The target is a SnoaL-like domain-containing protein from the Bacteroidota/Chlorobiota group: MSLSSTAEAIKHYKVTFNWKTGFESWSKVPTTMNYHMLAPNLGLEATGADEIRDIIFGFCTENELEQELVDIIEHGQYVTCMLNLKTKSGDSIQCVEVFLLDEEGRVDKIWAL

The starting design is a 75-residue minibinder: MSEEDMREGVEIAARVVVGALKGAESPDEEPEAVLARGLRALLGSSLQDPEYKERAARLFREVFDEEMREARAAQ

Backbone model:
Amino acid sequence: MSLSSTAEAIKHYKVTFNWKTGFESWSKVPTTMNYHMLAPNLGLEATGADEIRDIIFGFCTENELEQELVDIIEHGQYVTCMLNLKTKSGDSIQCVEVFLLDEEGRVDKIWAL
Amino acid sequence: MSEEDMREGVEIAARVVVGALKGAESPDEEPEAVLARGLRALLGSSLQDPEYKERAARLFREVFDEEMREARAAQ
Repeated sequence: MSLSSTAEAIKHYKVTFNWKTGFESWSKVPTTMNYHMLAPNLGLEATGADEIRDIIFGFCTENELEQELVDIIEHGQYVTCMLNLKTKSGDSIQCVEVFLLDEEGRVDKIWAL
Repeated sequence: MSEEDMREGVEIAARVVVGALKGAESPDEEPEAVLARGLRALLGSSLQDPEYKERAARLFREVFDEEMREARAAQ
């Protein structure tokens, strides 16, 4: 099944993820102004681009996070990614991320499970 | 961060997976293989509380099973 243009952007971002430039790469994915990320898997929460950069991508940089996209599925307004993550210390983290798209295809909410 | 926020995300993820399996979207995998992949992602190593992982995985399986039952009944 083909992905929407935003789901393709998410896929590209995940496949090319680099913790050194992660927020810059992420910022190319269309989002609403006050999008909200809930990351219960990390104990983090952020709203809007500044907090996402500082809190979420701060975590990525601090841990030199690497990621591998295992699967991406789009259904309705939701894009779901299954990911393998690895920190510099060797900790392995597995994660499911769900992206809610608004009617214009902009990411409005994210859960990192 | 609330238990309800976690539950909402897990429920959505499970429904997205089942929706893809049901329709013309992506019918090419066995449901058990897709379920196992989702559970592995939720039960894998994590920086978060082990109890959170167990609850999330249990919820995912419950929602997946319910949605699959409904999908089969609708056919």

The site spans the target's strands and neighboring loops. Binder helix 1 lies against target Leu38, Tyr78, Val98 and Trp111, helix 2 reaches Asp71 and Val96, and the following loop and helix 3 meet the target loop around Pro40 and Asn41. All structures and binding outcomes here come from computational prediction, not measurement. Each step edits the current lead, initially the starting design.

Q: What does D5E do in helix 1?

A: It gives a poorer predicted binder. Binder Asp5 rests against target Leu38 and makes a backbone hydrogen bond to Trp111. Glutamate keeps the charge and adds length, but the variant cannot be placed reliably, so the cause is unclear.

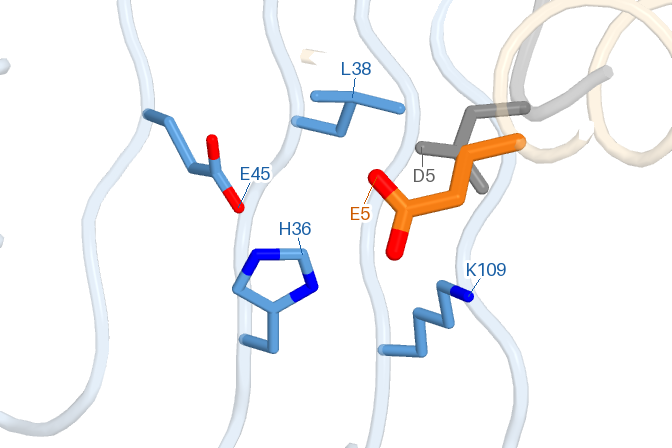
D5E, with the old side chain in gray, the new in orange, and target His36, Leu38, Glu45 and Lys109 in blue. Only one of the repeated predictions is pictured each time, with dashes for its possible hydrogen bonds; the description keeps to bonds found in a majority of the models.

Q: How does A13V, further along helix 1, fare?

A: It ranks lower. Binder Ala13 only grazes target Thr80, Val96 and Val98. There may be too little room for branched valine, though no dependable pose emerges to confirm this.

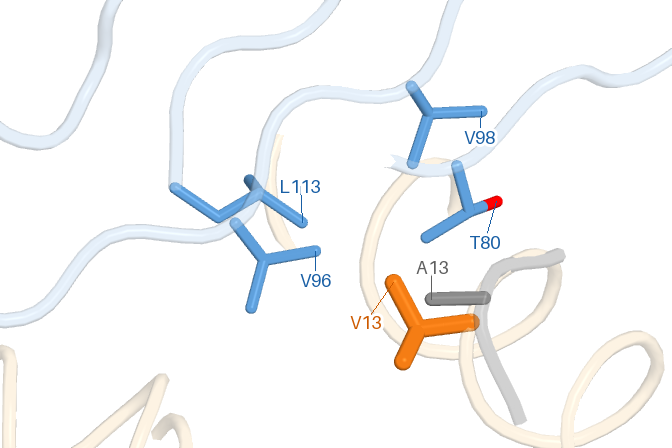
A13V beside target Thr80, Val96, Val98 and Leu113.

Q: What about V16T+S46G, in helix 1 and the loop after helix 2?

A: The pair is expected to hurt. Binder Val16 sits against target Ile73, His75 and Tyr78, while binder Ser46 brushes Asn41, Ser92 and Ile93. Threonine adds polarity and glycine flexibility, but the variant's placement is uncertain and neither edit can be singled out.

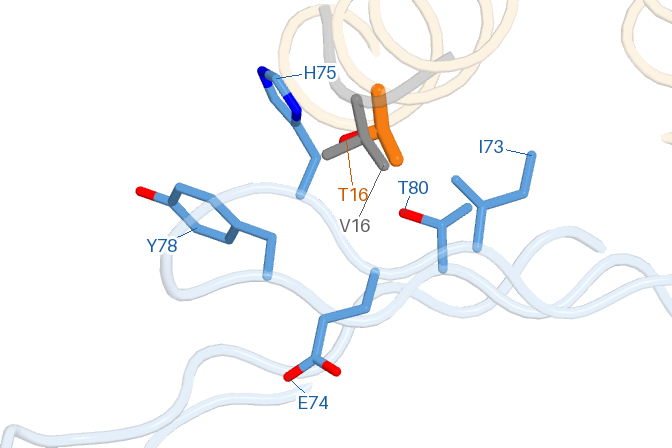
V16T near target Ile73, His75, Tyr78 and Thr80.

Q: What follows from A24Y, which puts an aromatic ring in a binder loop?

A: The predicted effect is negative. Binder Ala24 has no lasting contact with the target and the variant has no reliable pose, so contacts offer no explanation.

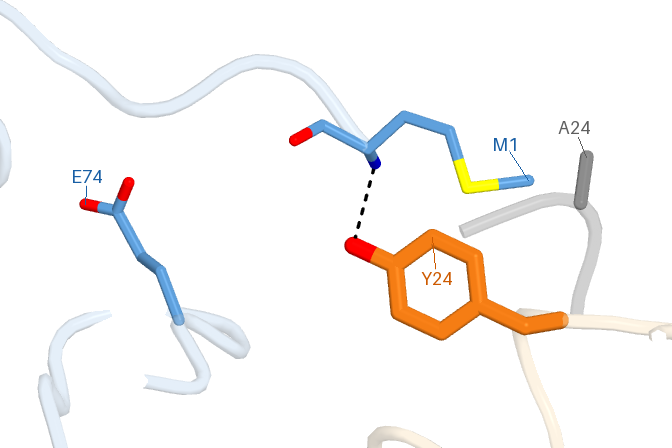
A24Y with target Met1 and Glu74.

Q: How does M1S, at the binder's N-terminus, compare?

A: It ranks far higher and becomes the current lead. Binder Met1 lies against target Leu38, Ala39, Pro40 and Glu45, whereas Ser1 makes no persistent contact. Elsewhere, binder Ala41 gains packing with target Met82, and binder Tyr52 hydrogen-bonds to the Asn41 backbone. Binder Asp5 loses its bond to Trp111 and nears the like-charged Glu45. Removing the bulky methionine may let the whole binder settle differently.

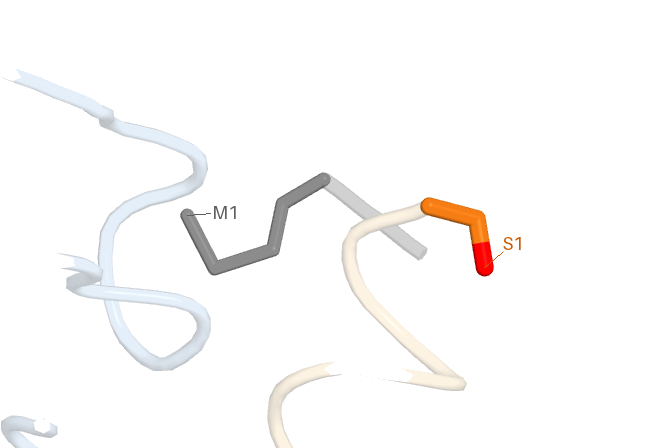
M1S, with the old binder laid onto the new pose.

Q: What happens with R37Y+S45L, in helix 2 and the following loop?

A: The pair is predicted to be strongly deleterious. Binder Arg37 forms a salt bridge with target Asp71 and touches Val70 and Met82, while binder Ser45 hydrogen-bonds to the Ser92 backbone. Tyrosine lacks the charge and leucine the hydroxyl. Either loss could matter, but the variant has no trustworthy pose.

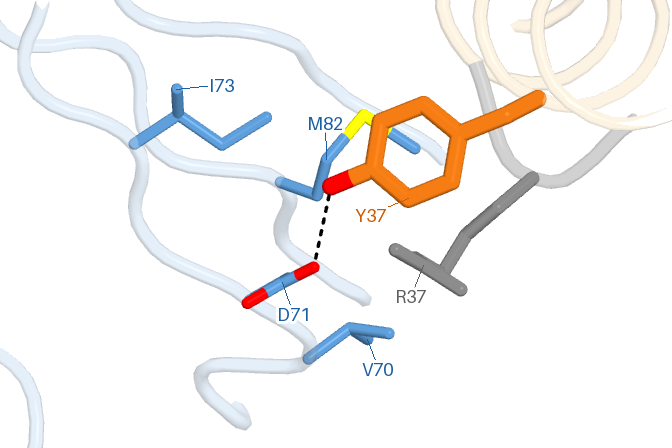
R37Y near target Val70, Asp71, Ile73 and Met82.

Q: And L47N, in that same loop?

A: It is a far better predicted binder and is carried forward. Binder Leu47 contacts target Phe59. Asn47 instead hydrogen-bonds to the backbone of target Pro40 and nestles against Asn41, pairing backbone to backbone. Binder Gly44, Ser45 and Ser46 gain hydrogen bonds to target Gln94, Leu113 and Asn41, respectively. Some packing is lost elsewhere, but the small polar residue seems to help the loop engage exposed backbone groups.

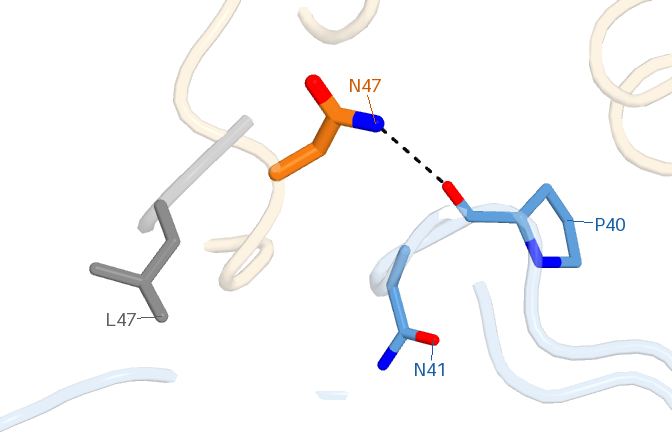
L47N by target Pro40 and Asn41, with the old binder laid onto the new pose.

Q: What does G38F+A41Q do in helix 2?

A: It is predicted to be roughly neutral, so the current lead stays. Both original residues scarcely reach the target. Binder Phe38 now covers target Ile73, Thr80, Met82 and Val96, and binder Gln41 adds packing and hydrogen bonds to the Leu83 and Cys95 backbones. However, binder Val16 loses contact with Ile73, His75 and Thr80, so gains and losses may cancel.

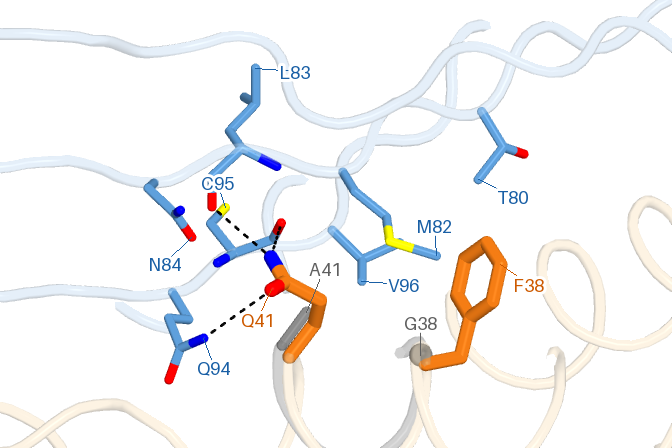
G38F+A41Q with target Thr80, Met82, Leu83, Gln94, Cys95 and Val96.

Q: How does G38E fare?

A: It ranks far lower. Binder Glu38 leans on target Met82, which glycine only skims, but binder Val16 and Arg37 lose some packing and Ser45 loses its bond to target Leu113. A charge is probably costly against this largely nonpolar patch.

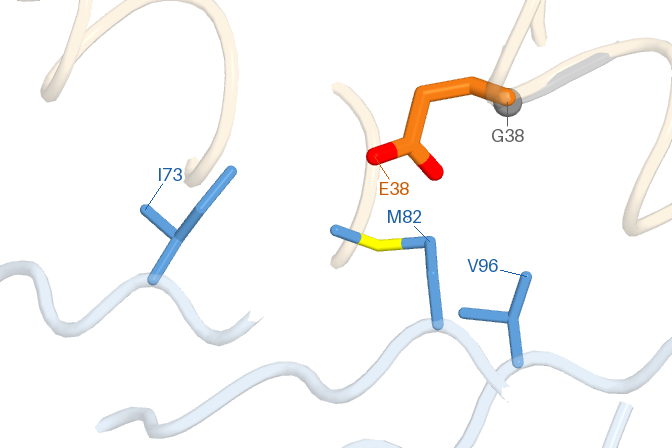
G38E beside target Ile73, Met82 and Val96.

Q: What about a glutamate in the loop, S45E?

A: The predicted effect is strongly negative. Binder Ser45 bonds to the backbone of target Leu113, whereas Glu45 makes a backbone hydrogen bond to Gln94. Binder Gly44, Ser46 and Asn47 lose their bonds to target Gln94, Asn41 and Pro40, suggesting that the longer, charged residue unsettles the loop.

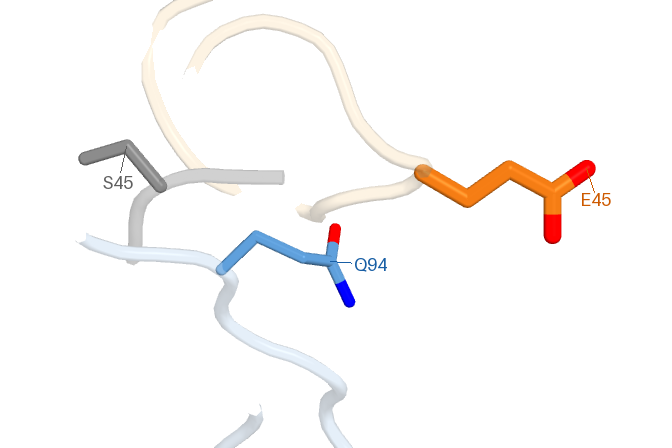
S45E by target Gln94, with the old binder laid onto the new pose.

Q: What comes of E8W+G9V in helix 1?

A: It is a far poorer predicted binder. Binder Glu8 forms a salt bridge with target Lys109 and rests on Trp111, while binder Gly9 lightly touches Val98, Trp111 and Leu113. Lost charge pairing or crowding could be responsible, but the variant cannot be positioned with confidence.

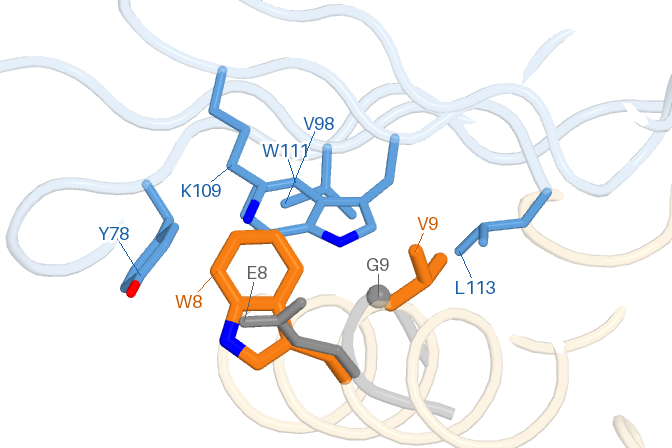
E8W+G9V laid onto the earlier pose, near target Val98, Lys109, Trp111 and Leu113.

Q: How do two earlier edits behave together as D5E+G38F?

A: The combination ranks higher and becomes the current lead. Binder Glu5, like aspartate, touches target Leu38 and Pro40 and stays near Glu45. Binder Phe38 spreads over target Ile73, Thr80, Met82 and Val96, and binder Ala41 gains packing with Met82 and Gln94, although some contacts elsewhere go. A ring covering the nonpolar surface that glycine leaves open is a plausible cause, but G38F is not tested alone.

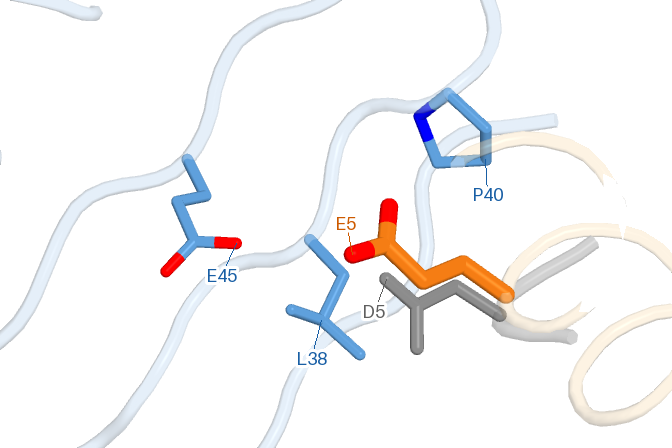
D5E beside target Leu38, Pro40 and Glu45.

Q: What does A41Q do by itself?

A: It is expected to hurt. Binder Gln41 keeps alanine's contact with target Met82 and hydrogen-bonds to Gln94 and the Leu83 and Cys95 backbones. Yet binder Ser45 and Ser46 lose their bonds to the target's Leu113 and Asn41 backbones. The larger residue may gain its bonds at the loop's expense, which could also have masked a benefit from Phe38 in G38F+A41Q.

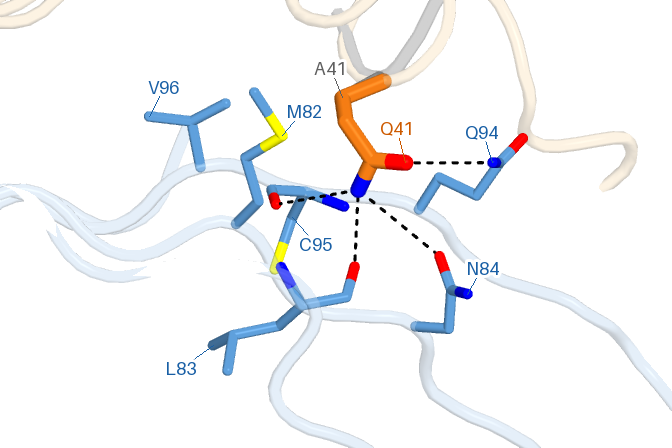
A41Q with target Met82, Leu83, Gln94 and Cys95.

Q: And V16T by itself?

A: It ranks about the same and is not kept. Binder Thr16 retains valine's contacts with target Ile73 and Tyr78 and adds His75 and Thr80, so a similar shape seems to suffice. This casts suspicion on S46G in the earlier pair, though the background differed.

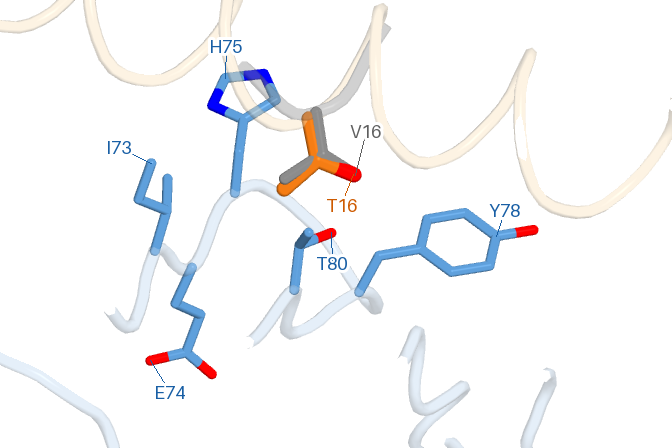
V16T among target Ile73, His75, Tyr78 and Thr80.

Q: What does adding a methyl group to helix 1 with G9A do?

A: It is predicted to be deleterious. Binder Ala9 presses on target Trp111 and Leu113, which glycine merely brushes. The salt bridge to target Lys109 passes from binder Glu8 to Glu5, which leaves target Pro40. Even this little bulk may shift the helix.

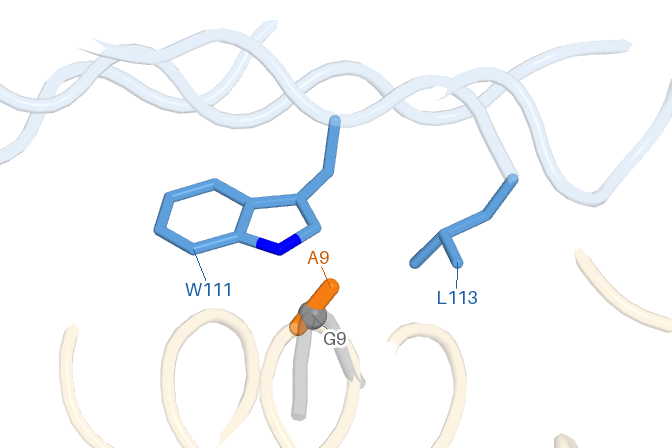
G9A beside target Trp111 and Leu113.

Q: How does the loop edit Q48A compare?

A: It is predicted to be about neutral, and the current lead stands. Neither glutamine nor alanine holds a steady contact with the target here.

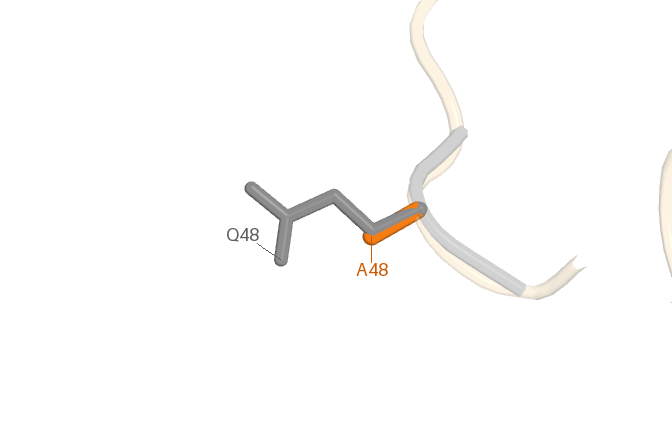
Q48A on the binder.

Q: What about combining A41Q+Q48A?

A: The pair ranks lower. Binder Gln41 again bonds to target Leu83, Gln94 and Cys95, while binder Ala48 just reaches Asn41. Binder Ser45 and Ser46 lose the same bonds as with A41Q alone, pointing to Gln41 as the likely cause.

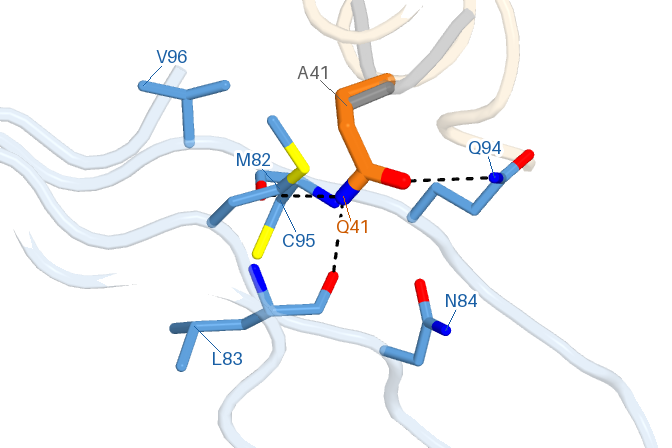
A41Q near target Met82, Leu83, Gln94, Cys95 and Val96.

The best design overall carries M1S+D5E+G38F+L47N and is a far better predicted binder than the start, with a confidently modelled interface: SSEEEMREGVEIAARVVVGALKGAESPDEEPEAVLARFLRALLGSSNQDPEYKERAARLFREVFDEEMREARAAQ

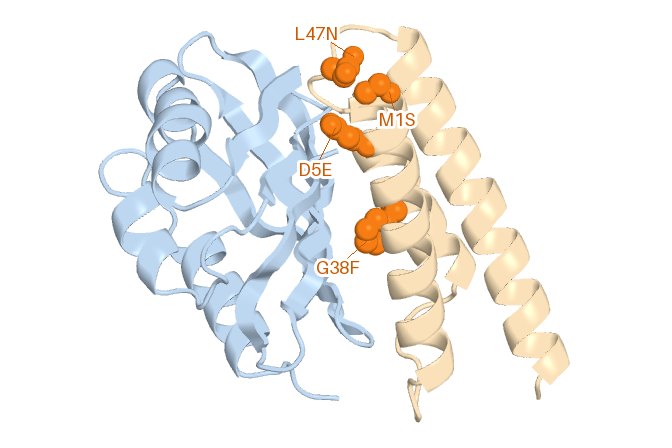
The final complex, with the target pale blue, the binder pale orange and side chains that differ from the start as orange spheres.

The predictions favor a binder that covers the target's nonpolar strand surface and hydrogen-bonds to its loops. In helix 1, Glu8 supplies a negative charge for target Lys109, and Ile12 a hydrophobic side chain for Tyr78, Val98 and Trp111. Binder position 16 accepts valine or threonine. In helix 2, Arg37 supplies a positive charge for target Asp71, while aromatic Phe38 and aliphatic Leu42 cover the patch around target Val96. The binder loop does best with small polar residues, Ser45, Ser46 and especially Asn47, bonding to the target backbone at Leu113, Asn41 and Pro40.

They also favor staying small in places: serine over methionine at binder position 1, glycine at 9, and alanine at 13 and 41. The changes they argue against are glutamate at 38 or 45 and added contacts that cost the loop its network of hydrogen bonds.